A minibinder against molybdenum cofactor biosynthesis protein B

Our starting design is an 80-residue helical minibinder, modelled with a loop and two helices resting against molybdenum cofactor biosynthesis protein B. Nothing here has been measured at the bench: structures and binding outcomes alike are predictions.

The target sequence: MGHLEHKEDAKANKPLNVYVVTLSDTRRENNDESGKYIRERLISFSHNVSGYSIIKDDKDLLEGLVVKICLPDVKLPIDAVIINGGTGVSFKDMTYETLRDIYDKELYGFGELFRSLSYKEIGSSSIMSRASAGIYNGKIIFSVPGSMNAVKLAMENIILGEIGHIYYEISKHLT

The starting binder: MEEKEKDKAKLKKLYKKAKPLLKKISKKYNLDLDPEDDDEAKGYLYALLFFDKLDEEDKKEVSKISDELFEAQVEYQRNQ

Co-folded model of the target and the binder:
């Protein structure tokens, strides 16, 4: 385990390039507190914010953006994407449906853990939070609700601690 | 720091060029886009690349600015 463990530890501590997407009909750059929190926390963990975009809550626009930034021969260094917004159960909440059709592999454990942690804060209403994560074209995608509480929960309890290891696992056979 | 400031200026120039195009497209296709911020403009440019409703002229304009912006973003990240 020594050599392999040390290699995995080094790769897991590598700064990652993360693209942040806010999906909202109402937020602008100056009032996107959740998107700001995500970007600031990534930087505090020594990651780079390789991009940040705000788009309307629209299935086709989200699909187009995600496909573009995750193109397999893209030169922009993007290792992961964090998307906030559109994860409820209303007719207009289409983020999960969009991403489900994109994921090469879905990380079902992310949604399960998110809802389990959310249960401690909001009780059984957590079943309506359709957070998800997956792999697309060798990149990690996280999808979380747009509220500040949900973003804090996901970032602090799951994403920041696991993103490096997940990236290492998905990338170790691609080169 | 000097290259970082040049890269930022290049991005700002491209965003300034992109916003009138996006407003034109928003009106033409009734998309209700109002890209006031640079990050809104960037998001819509990238999203519209795969938006099949655009006619050929509009696809060409979006693709050109999107490619320039994407290349400028690559240079910006390389110099971080």
């Amino acid at each position: 385990m020594g050599h392999l463990e040390h290699k995995e530890d080094a790769k897991a501590n590598k700064p990652l390039n993360v693209y942040v997407v806010t999906l909202s009909d109402t937020r602008r750059e100056n009032n996107d507190e959740s998107g700001k929190y995500i970007r600031e926390r990534l930087i505090s963990f020594s990651h780079n914010v390789s991009g940040y975009s705000i788009i309307k809550d629209d299935k086709d626009l989200l699909e187009g953006l995600v496909v573009k930034i995750c193109l397999p021969d893209v030169k922009l260094p993007i290792d992961a994407v964090i998307i906030n917004g559109g994860t409820g159960v209303s007719f207009k909440d289409m983020t999960y449906e969009t991403l489900r059709d994109i994921y090469d592999k879905e990380l079902y454990g992310f949604g399960e853990l998110f809802r389990s942690l959310s249960y401690k804060e909001i009780g059984s209403s957590s079943i309506m939070s359709r957070a998800s994560a997956g792999i697309y074209n060798g990149k990690i995608i996280f999808s979380v609700p747009g509220s500040m509480n949900a973003v804090k929960l996901a970032m602090e309890n799951i994403i920041l601690g696991e993103i490096g290891h997940i990236y290492y696992e998905i990338s170790k056979h691609l080169t | 720091m000097e290259e970082k400031e040049k890269d930022k200026a290049k991005l700002k120039k491209l965003y300034k060029k992109a916003k009138p195009l996006l407003k034109k497209i928003s009106k033409k296709y009734n998309l209700d886009l109002d890209p006031e911020d640079d990050d809104e403009a960037k998001g819509y440019l990238y999203a519209l690349l795969f938006f099949d409703k655009l006619d050929e002229e509009d696809k060409k304009e979006v693709s050109k600015i999107s490619d320039e912006l994407f290349e400028a973003q690559v240079e910006y990240q390389r110099n971080q």

The binder's acidic loop, D32 to D37, faces target R28, E29 and K56. Its second helix crosses the target strand around I54 and lays Y44, Y46 and A47 against a patch that includes target L61 and L65. From the third helix, F70, Q73 and V74 gather around target L76. We compare each mutant with the best design so far, which we call the reference.

We begin with L33->E, S66->Y and F70->R, which together are predicted to be strongly deleterious. L33 originally leans on target K56, S66 grazes target K68, and F70 lies against target K68, V74 and L76. The mutant cannot be placed reliably. Arginine might repel the nearby lysines, but we cannot single out a replacement.

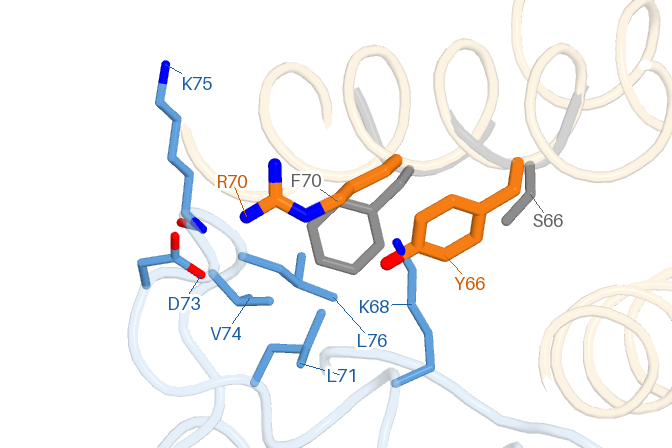
F70->R and S66->Y are overlaid on the reference pose near target K68, V74 and L76, with old side chains gray, new ones orange and target residues blue. Only one of the repeated predictions is pictured each time, with dashes for its possible hydrogen bonds; the text counts only contacts that most of the models share.

With G43->Y, predicted binding is greatly reduced. The glycine only brushes target S53, I55 and L65, and the mutant has no dependable pose. Few contacts need not mean spare room: the helix probably passes too close here to admit a ring.

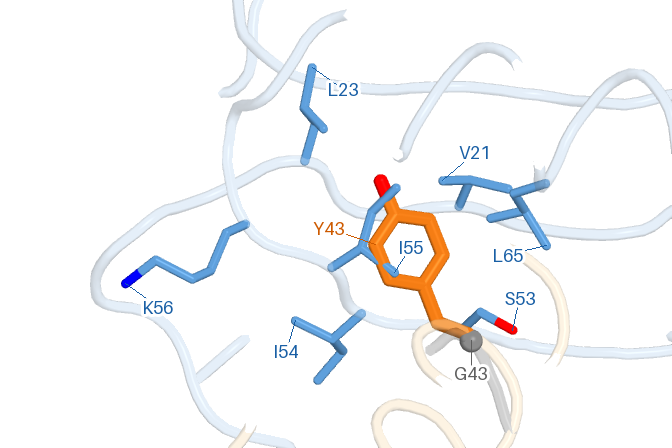
G43->Y is overlaid on the reference pose beside target S53, I55 and L65.

Next, D39->S, F50->P and F70->M are expected to reduce affinity sharply. D39 sits by target E29, Y52 and I54, while F50 covers target G64, V67 and K68. No convincing complex emerges. Two aromatic rings disappear and proline restricts the backbone, but this mutant cannot separate the effects.

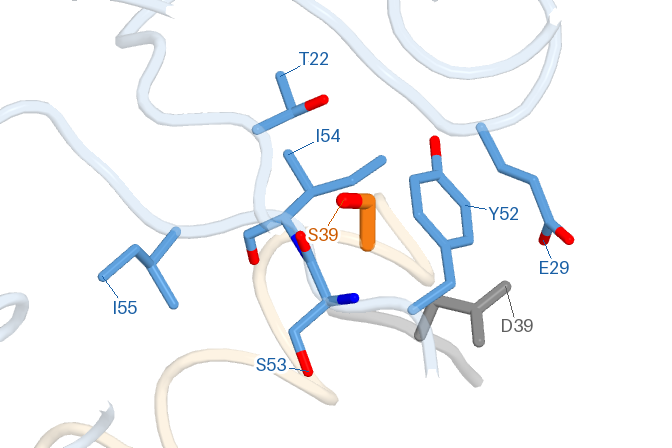
D39->S is overlaid on the reference pose near target E29, Y52 and I54.

D34->E is predicted to be deleterious. The loop aspartate makes a salt bridge and a backbone hydrogen bond with target R28, whereas glutamate keeps no stable contact. Binder Y44 also loses its hydrogen bond to target K56. Since the charge is the same, the extra length presumably unsettles the loop.

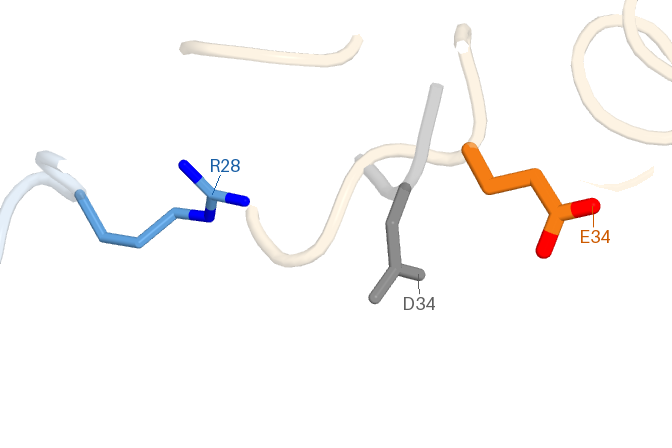
D34->E is shown with target R28.

For D37->R, predicted binding is much reduced. The aspartate lies near the like charge of target E29, so arginine might look attractive, yet no reliable pose results. D37 also hydrogen-bonds to the backbone of E29. Arginine may forfeit that bond while bringing positive charge toward target R28.

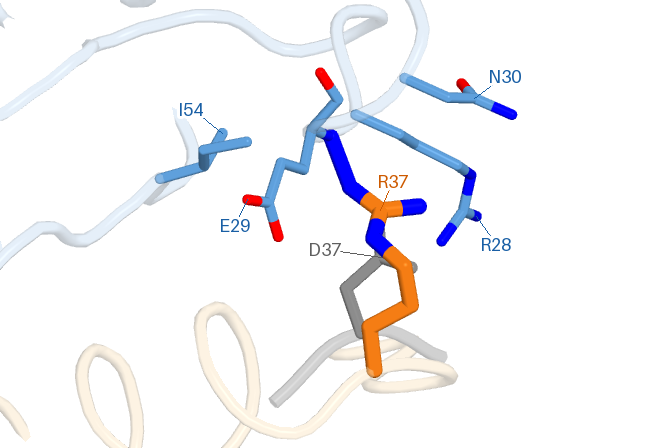
D37->R is shown with target R28, E29 and N30.

Moving to the third helix, Q73->F is expected to reduce affinity severely. The glutamine rests on target L76, a plausible partner for phenylalanine, but the mutant's placement is uncertain. The contacts do not explain this result.

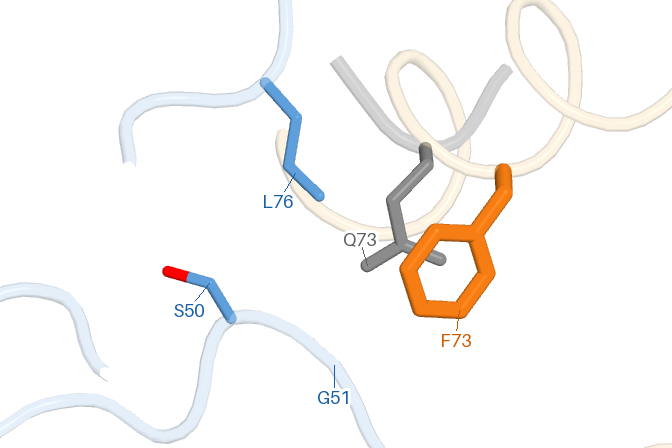
Q73->F is shown with target S50, G51 and L76.

E40->Q is predicted to be deleterious. Glutamate touches target I54 and forms a salt bridge with target R28; glutamine retains only I54. Binder D34 lets go of R28 too. The two side chains are nearly the same shape, which suggests that the negative charge anchors this region.

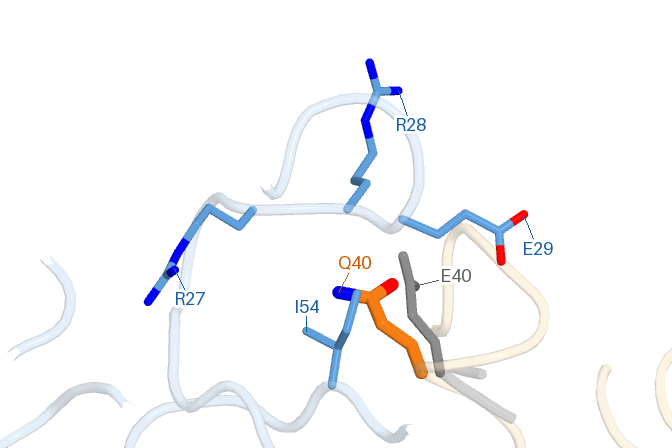
E40->Q is shown with target R28, E29 and I54.

Now we take D39->S alone, and predicted binding is greatly improved. Serine keeps the contact with target Y52 and the backbone pairing with target I54, reaches target S53, and hydrogen-bonds to target E29 through both side chain and backbone. A likely repulsion between acids has become a favorable interaction. The earlier loss with this replacement therefore probably came from F50->P, F70->M or both. This mutant becomes the reference.

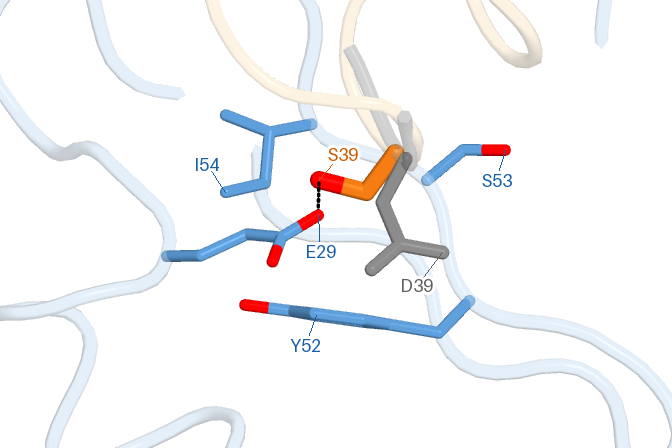
D39->S is shown with target E29, Y52, S53 and I54.

The combination L33->I, E36->Q and L49->Y is expected to enhance affinity. The three positions keep their respective target partners, K56, R28 and K68, although both 36 and D34 lose their salt bridges to R28. Meanwhile binder Y46 reaches target I69, L48 reaches target L61, and F50 reaches target L71. Broader hydrophobic packing may outweigh the lost charge pairs, though no single replacement can take the credit. We carry all three into the reference.

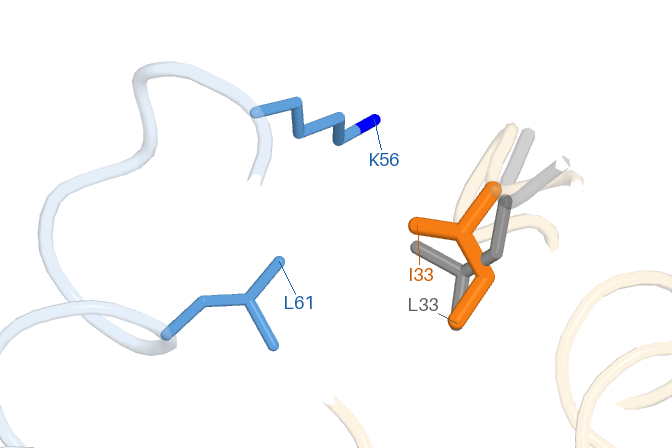
L33->I is shown with target K56 and L61.

Together, L31->D, D34->A and Q77->H are predicted to be highly deleterious. Position 31 loses its backbone hydrogen bond to target K56, and position 34 loses its own to target R28. Binder D32 and S39 also give up backbone hydrogen bonds. Histidine preserves the glutamine's contacts with target S50, so suspicion falls on the loop, without proof.

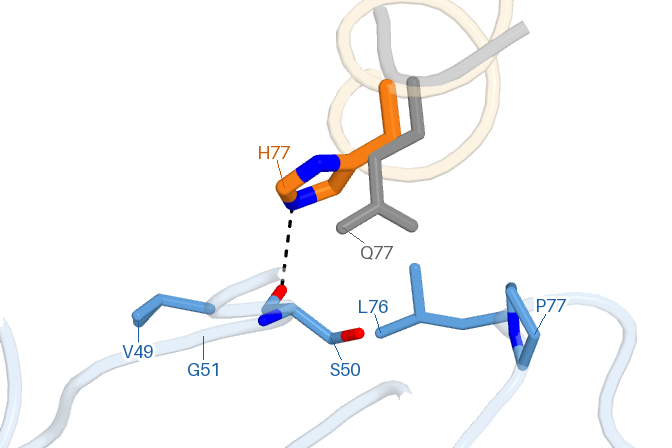
Q77->H is shown with target S50, G51 and L76.

With A47->Q, predicted binding is heavily reduced. Alanine nestles against target L61 and L65, and the glutamine mutant finds no trustworthy pose. A longer, polar side chain probably fits poorly in this tight hydrophobic spot.

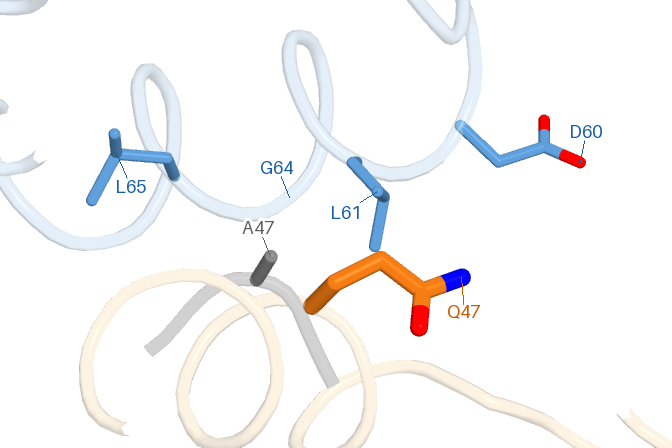
A47->Q is shown with target L61, G64 and L65.

D34->S, G43->F and A47->V are expected to reduce affinity substantially. Again no reliable complex forms. The mutant alters the loop residue that holds target R28 and enlarges both small residues facing target L65. Crowding would fit the earlier results at 43 and 47, but valine's own effect remains unknown.

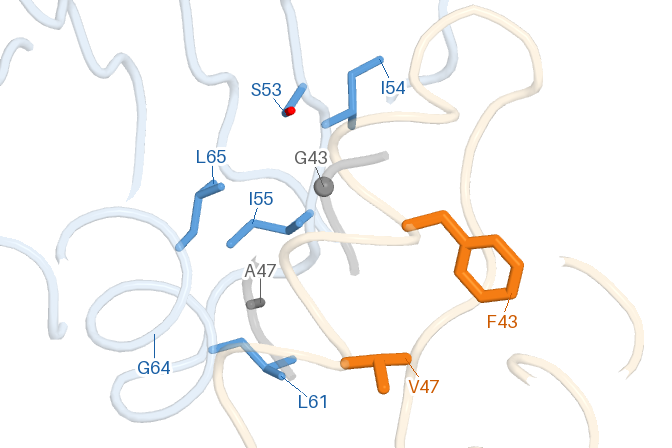
A47->V and G43->F are overlaid on the reference pose near target I55, L61 and L65.

S39->V is predicted to be deleterious. Valine still touches target E29, Y52, S53 and I54, but the hydrogen bonds to E29 and the backbone pairing with I54 are gone. Taken with the original aspartate, this suggests that being small and uncharged is not enough; the hydroxyl matters.

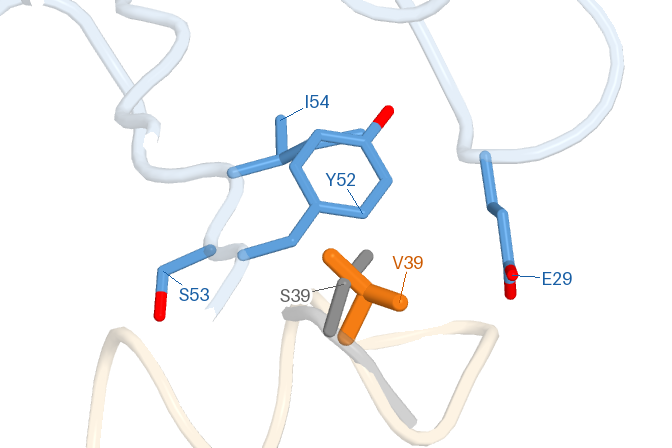
S39->V is shown with target E29, Y52, S53 and I54.

After Y46->M, predicted binding is essentially unchanged. Methionine covers target L65, K68 and I69, as tyrosine does, and adds target Y19. A flexible hydrophobic chain apparently serves about as well as the ring. The reference keeps its tyrosine.

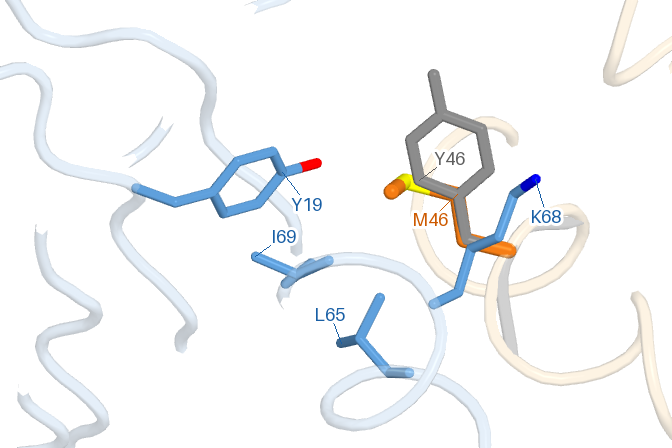
Y46->M is shown with target Y19, L65, K68 and I69.

F70->E is predicted to be beneficial. Phenylalanine simply lies against target K68 and L76. Glutamate forms a salt bridge with K68, hydrogen-bonds to the backbone of target K75 and L76, and packs against both. An acid seems to suit this lysine-rich edge, a role that neither arginine nor methionine in the earlier combinations could fill. This mutant becomes the reference.

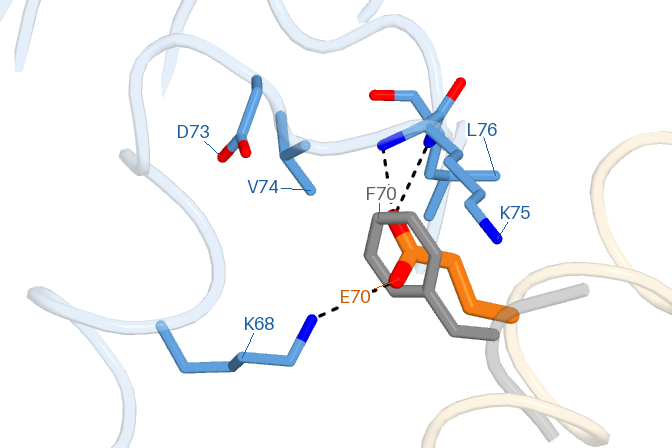
F70->E is shown with target K68, K75 and L76.

That reference is our best design overall, carrying L33->I, E36->Q, D39->S, L49->Y and F70->E. Its interface is modelled with confidence, and its predicted binding is greatly improved over the start.

The final binder: MEEKEKDKAKLKKLYKKAKPLLKKISKKYNLDIDPQDDSEAKGYLYALYFFDKLDEEDKKEVSKISDELEEAQVEYQRNQ

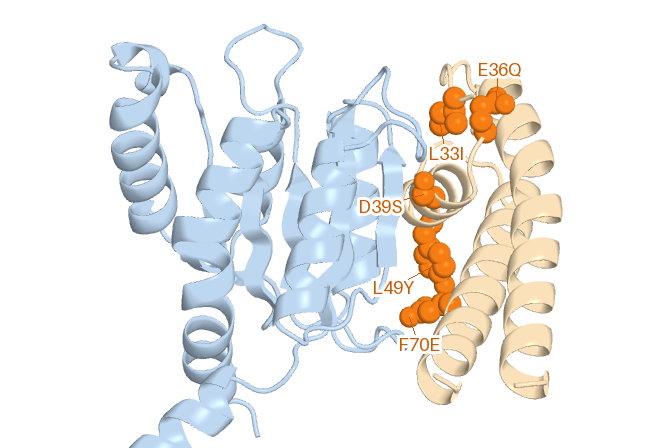
The final complex shows the target in pale blue and the binder in pale orange, with side chains that differ from the start as orange spheres.

So what does this target want? At the center, the predictions favor a closely seated helix, with small binder residues G43 and A47 facing target S53, L61 and L65. Around them, binder Y44, Y46, L48, Y49 and F50 supply packing, and methionine is tolerated at 46. Toward one end, the predictions favor serine at 39 for target E29 and an acid at 40 for target R28. Toward the other, they favor glutamate at 70 for target K68 and the backbone of K75 and L76, with binder Q73, V74 and Q77 retained alongside.

They argue against bulk at 43 or 47, aspartate or valine at 39, and phenylalanine at 73. They also favor keeping D34 and D37 and preserving the loop's backbone hydrogen bonds to target K56, since even a replacement that conserves charge can disturb this loop.